# A nanobody against a DUF3126 family protein

The target was a DUF3126 family protein from Hyphomicrobiales, or possibly one domain of it.

Target sequence: MKPEEIKKLDAYFKRMFGPSFAVRARPRKDDSCEVYRNDEFVGVVYLDDEDGDRSFNFSMAILDVDLDA

Starting nanobody: DVQLVESGGGLVHPGGSLRLSCAASGRFVSSYVMGWFRQAPGKDREFVAAISWRSGSTYYADSVQGRFTISRDNDKNSVYLQMNSLKPEDTAVYYCAAEPSRTILRSAEEYDYWGRGTQVTVSS

Modelled complex:
Amino acid sequence: MKPEEIKKLDAYFKRMFGPSFAVRARPRKDDSCEVYRNDEFVGVVYLDDEDGDRSFNFSMAILDVDLDA
Amino acid sequence: DVQLVESGGGLVHPGGSLRLSCAASGRFVSSYVMGWFRQAPGKDREFVAAISWRSGSTYYADSVQGRFTISRDNDKNSVYLQMNSLKPEDTAVYYCAAEPSRTILRSAEEYDYWGRGTQVTVSS
């Protein structure tokens, strides 16, 4: 992903979910980026660029222990 | 970002034991999956074991199941690999790895953060 795309995703997550969210580049992976809430990792955004139809898919694994709060 | 330092490697006879340590420093240790990988001369890095820092869930390669135990110490930000019943084929450089993840990761290419490695030699 390009730095400008990560910047736009960061702004999008802050608009959609609030200022506690941040989107960060991955050190060695350019097809995805990391999503954090209050410095806690919550998931990954993957770029899906099939046939010029670009989308950004956010995936968060929610574990069984996360449901017991 | 996270920095990883392995220790505890050495020379041991077959059937012996060693305990490896991986000290983590930096942010988000509670967000990481921590893994041990090993690389014998002339071979690719091989998955050994992983632990989710958040959940405590563990996973082991078949070749070490029942002999190796991965554990964590939240207070020391450290991960340990207890290696029992060591065999000559366990001889390798052992690497600690970390990746932000909510699930176990078993492939080396999934991890961005790596230590320098510690040598383990199992020989008569």

Numbering runs sequentially along each chain rather than following an antibody scheme. The target's site included a basic loop (Arg26, Pro27, Arg28, Lys29), strands bearing Glu34, Tyr36, Glu40, Phe41 and Val42, and a mostly hydrophobic stretch from Met60 to Asp66.

Nothing was measured in a laboratory: all structures were predicted, and each effect was judged from the computed interface. Every variant was compared with the parent, the best design up to that point. All substitutions were in the binder, across its three binding loops, CDR1 to CDR3.

## E110D

E110D, in CDR3, was predicted to be tolerated, and the parent stayed. Glu110 hydrogen-bonded to target Lys29 through its backbone, and Asp110 did the same. A backbone contact can plausibly survive a shorter side chain.

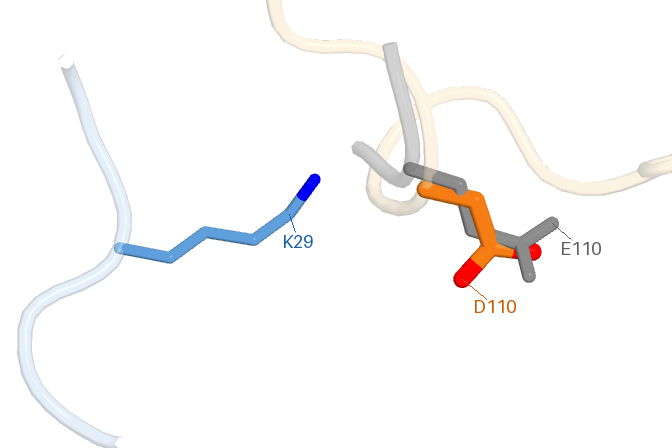
E110D beside target Lys29, with the old side chain in gray, the new one in orange and target residues in blue. Each close-up shows one of several predicted models, with close polar atoms joined by dashes; the description keeps to bonds found in a majority of the models.

## W53A

The CDR2 variant W53A was expected to be a weaker binder. Trp53 had no steady target contact, yet with alanine the complex could not be modelled reliably. The contacts did not explain this, though the large ring may have supported the loop's shape.

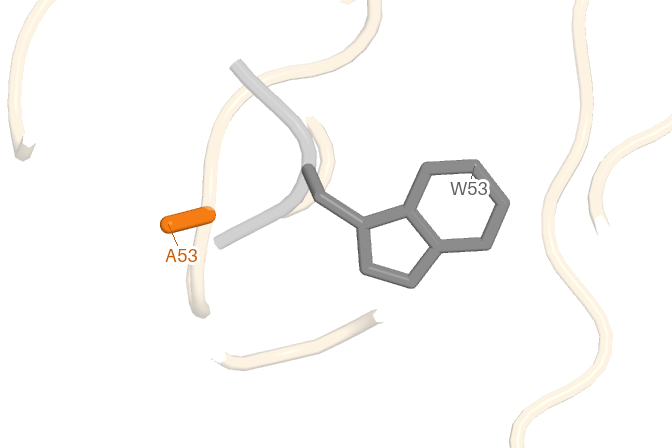
W53A, with no target residue near enough to be drawn.

## S101M

S101M, in CDR3, was predicted to be damaging. Ser101 only grazed target Phe41, and methionine left the binder's placement uncertain. Although methionine often suits an aromatic neighbor, there may have been too little room for it.

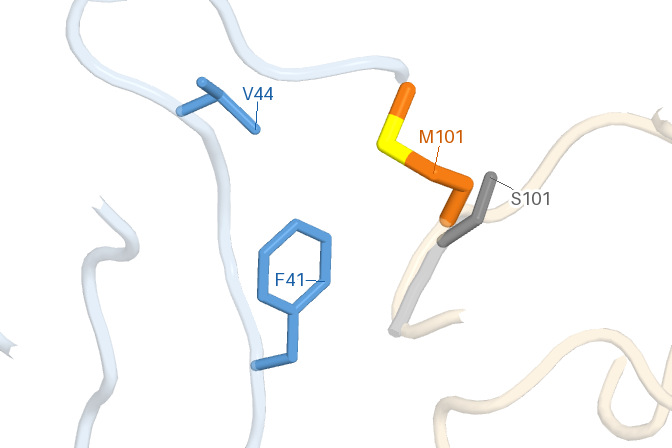
S101M with target Phe41 and Val44.

## P100G

A weaker binder was also expected from P100G. Pro100 in CDR3 rested against target Phe41, whereas the glycine variant yielded no dependable complex. Glycine removes both a nonpolar surface and a restraint on the backbone, and either loss could have mattered.

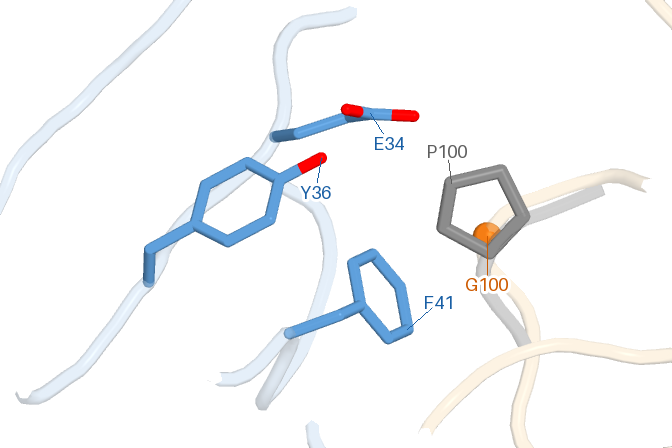
P100G with target Glu34, Tyr36 and Phe41.

## R54K

In CDR2, R54K was predicted to be tolerated, leaving the parent unchanged. Lysine reproduced the salt bridges that Arg54 made with target Glu40 and Asp66. A positive charge on a long side chain appeared to be enough for this acidic patch.

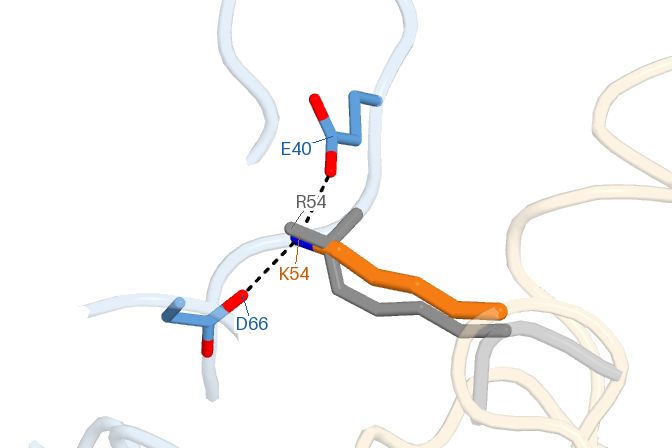
R54K with target Glu40 and Asp66.

## F28D

F28D, in CDR1, was predicted to be advantageous and became the parent. Phe28 had lain against target Arg24, Tyr36 and Asp39, while Asp28 made no lasting contact. Binder Arg27 lost its salt bridge to target Asp39, and binder Arg102 left Phe41, but both Arg54 and Arg102 now reached target Leu63.

Removing the ring may have let the nanobody settle differently. A residue that touches the target is not necessarily helping.

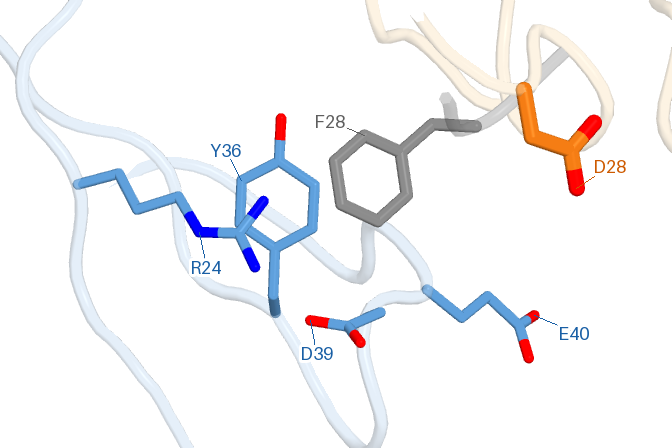
F28D with target Arg24, Tyr36, Asp39 and Glu40.

## Y32W

Adding Y32W in CDR1 gave what was expected to be a stronger binder, and it was carried forward with F28D. Tyr32 had only brushed target Tyr36, but Trp32 hydrogen-bonded to it. Binder Arg27 gained a hydrogen bond to Tyr36 and a salt bridge to Glu34, and binder Asp1 met target Pro27.

Binder Glu99 was no longer close to the like charge of target Glu34, though its salt bridge to Lys29 was lost, as was binder Arg54's to Glu40. The larger indole, with its hydrogen-bond donor, probably helped seat CDR1 against the strands.

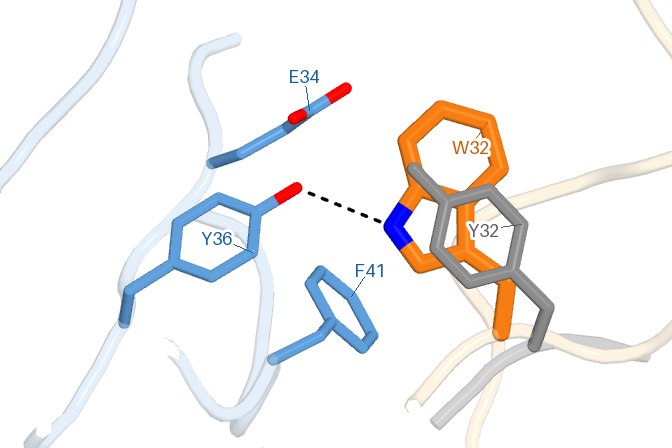
Y32W with target Glu34, Tyr36 and Phe41.

## P100R

P100R was predicted to be damaging. In this parent, Pro100 lay against target Glu34 and Phe41. Arginine kept the Phe41 contact, formed a salt bridge with Glu34 and hydrogen-bonded to Tyr36.

However, binder Arg27 lost its bonds to those same partners, and binder Glu99 again sat near Glu34. The new arginine seemed to displace existing interactions, while also giving up proline's rigidity.

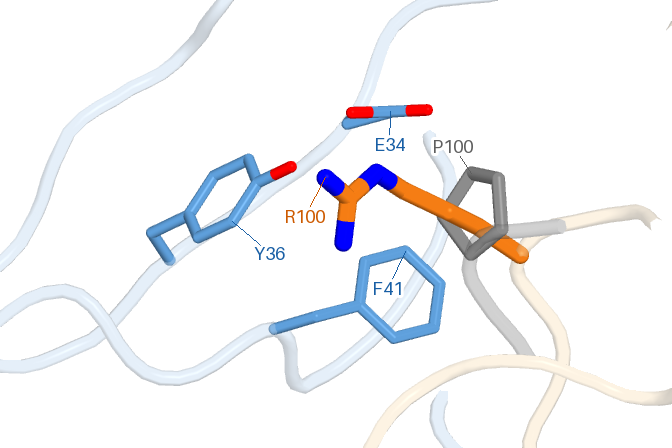
P100R with target Glu34, Tyr36 and Phe41.

## P100I

The P100I variant was expected to be a much weaker binder. Isoleucine retained proline's contacts with target Glu34 and Phe41 and added Tyr36. Yet binder Ser31 lost its contact with Glu40 and its hydrogen bond to the Phe41 backbone. A branched side chain in place of the compact ring may have pushed CDR1 out of position.

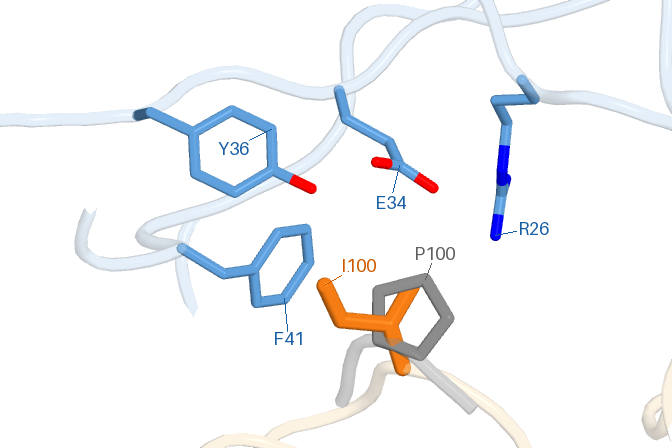
P100I with target Arg26, Glu34, Tyr36 and Phe41.

## W53Q

W53Q was predicted to be damaging. Trp53 now leaned on target Glu40, and glutamine made no steady contact. Binder Arg54 regained its salt bridge to Glu40, which apparently did not make up for the missing aromatic surface.

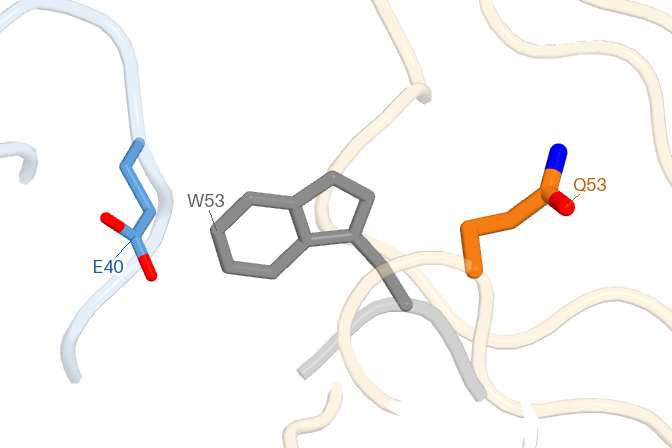
W53Q with target Glu40.

## W53R

With W53R, a far weaker binder was expected. Arginine might seem a natural partner for target Glu40, but replacing the tryptophan that touched it left no trustworthy binding arrangement. Together with alanine and glutamine, this suggested that the position needed the ring's shape, for which charge was no substitute.

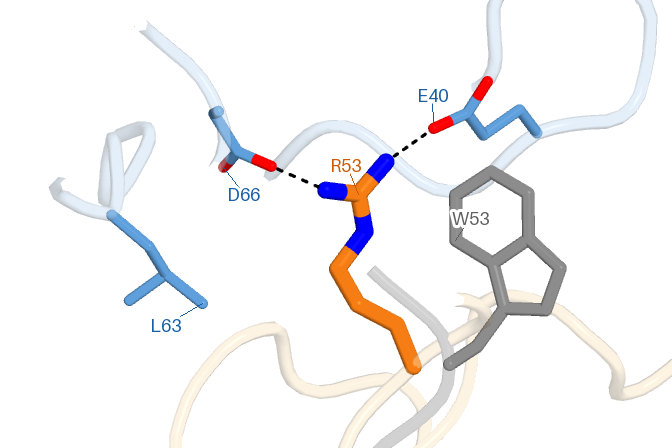
W53R with target Glu40, Leu63 and Asp66.

## S101Y

S101Y was predicted to be severely damaging. Like serine, tyrosine made only glancing contact with target Phe41. Meanwhile binder Trp32 lost its hydrogen bond to Tyr36, Arg27 lost its salt bridge to Glu34, and Glu99 returned to that acid's vicinity. As with methionine, extra bulk seemed to disturb the fit.

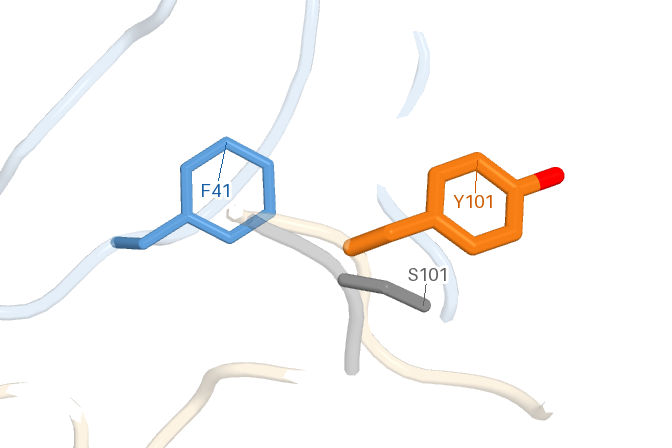
S101Y with target Phe41.

## P100V

P100V was expected to give a much weaker binder. Proline had contacted target Glu34 and Phe41, but with valine no convincing complex emerged. Since valine is similar in size and also nonpolar, proline's constrained backbone was the likeliest explanation common to all the replacements here.

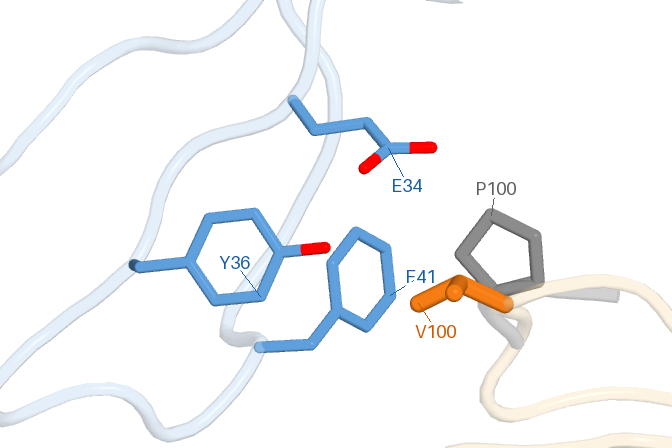
P100V with target Glu34, Tyr36 and Phe41.

## D112A

In CDR3, D112A was predicted to be damaging. Asp112 formed a salt bridge with target Lys29 and a backbone hydrogen bond with Arg28, whereas alanine merely skimmed Pro27 and Arg28. Farther away, binder Trp53 lost contact with Glu40. The target's basic loop appeared to favor an acidic partner at this position.

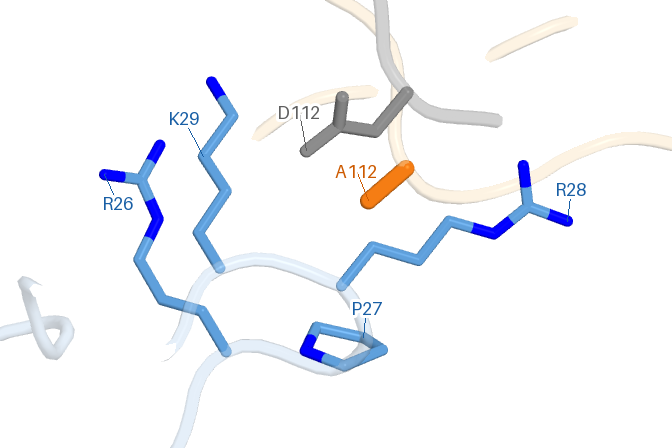
D112A with target Arg26, Pro27, Arg28 and Lys29.

## E99G

E99G, in CDR3, was predicted to be highly advantageous and joined F28D and Y32W in the parent. Glu99 had formed a salt bridge with target Arg26, and glycine had no steady contact. Binder Asp112 took over Arg26, although it lost its backbone bond to Arg28 and came near Glu34. Binder Trp32 gained contact with Phe41.

Glu99 may have crowded the interface or competed with Asp112. Glycine's flexibility could also have contributed, and this variant could not separate these possibilities.

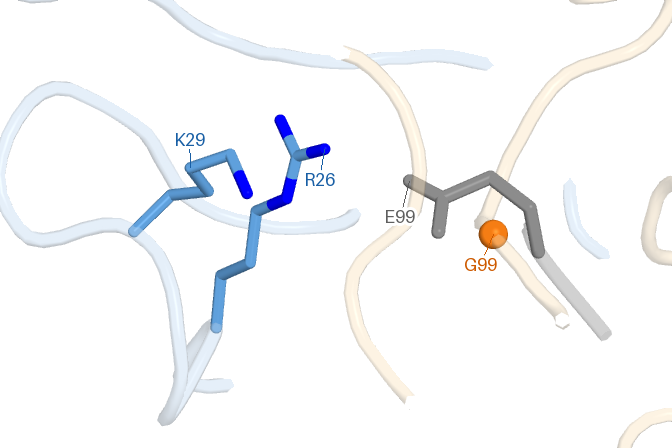
E99G with target Arg26 and Lys29.

## Y113R

The CDR3 variant Y113R was expected to be a far weaker binder. Tyr113 lay against target Arg28, and with arginine the binding position became unreliable. An aromatic ring can pair well with a guanidinium group, while another positive charge was probably repelled by the basic loop.

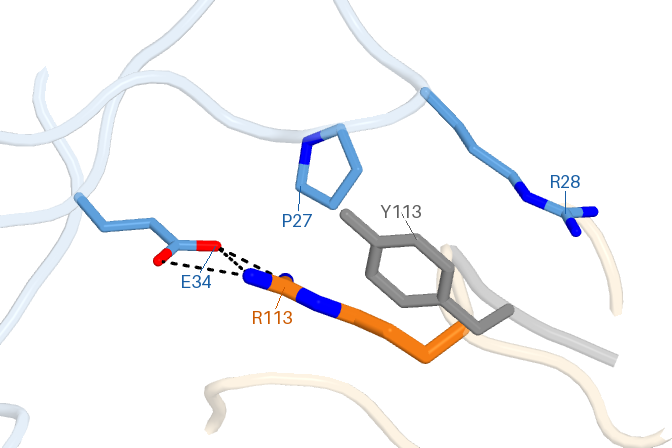
Y113R with target Pro27, Arg28 and Glu34.

## The best design

The best design carried F28D+Y32W+E99G. Its interface was modelled with confidence, and it was expected to be a much stronger binder than the starting nanobody.

Final sequence: DVQLVESGGGLVHPGGSLRLSCAASGRDVSSWVMGWFRQAPGKDREFVAAISWRSGSTYYADSVQGRFTISRDNDKNSVYLQMNSLKPEDTAVYYCAAGPSRTILRSAEEYDYWGRGTQVTVSS

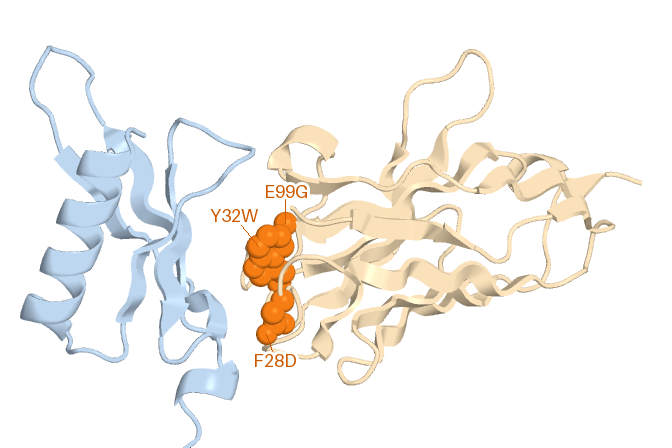
The whole final complex, with the target in pale blue, the binder in pale orange and side chains that differ from the start as orange spheres.

## What this target wants from a binder

Along the target's strands, the predictions favored binder Trp32 against Tyr36 and Phe41, Trp53 against Glu40, and a rigid Pro100 against Phe41 and Arg26. Binder Arg27 bonded to Glu34 and Tyr36, and Ser31 to the Phe41 backbone, although neither was varied.

Near target Asp66, a positive residue suited binder position 54, with lysine comparable to arginine in the starting design. Binder Arg102, also untested, bridged to Glu40 and Asp66, bonded to the Ala61 backbone and touched Phe41, Val42 and Met60.

At the target's basic loop, the models favored binder Asp112 for Arg26 and Lys29, and aromatic Tyr113 for Arg28. Binder Glu109 and Tyr111 added backbone hydrogen bonds to Lys29.

The predictions preferred aspartate to phenylalanine at binder position 28 and glycine to glutamate at 99, even though both changes gave up direct contacts. They argued against bulk at 101, a positive charge at 113, removing the acid at 112, and replacing Trp53 or Pro100.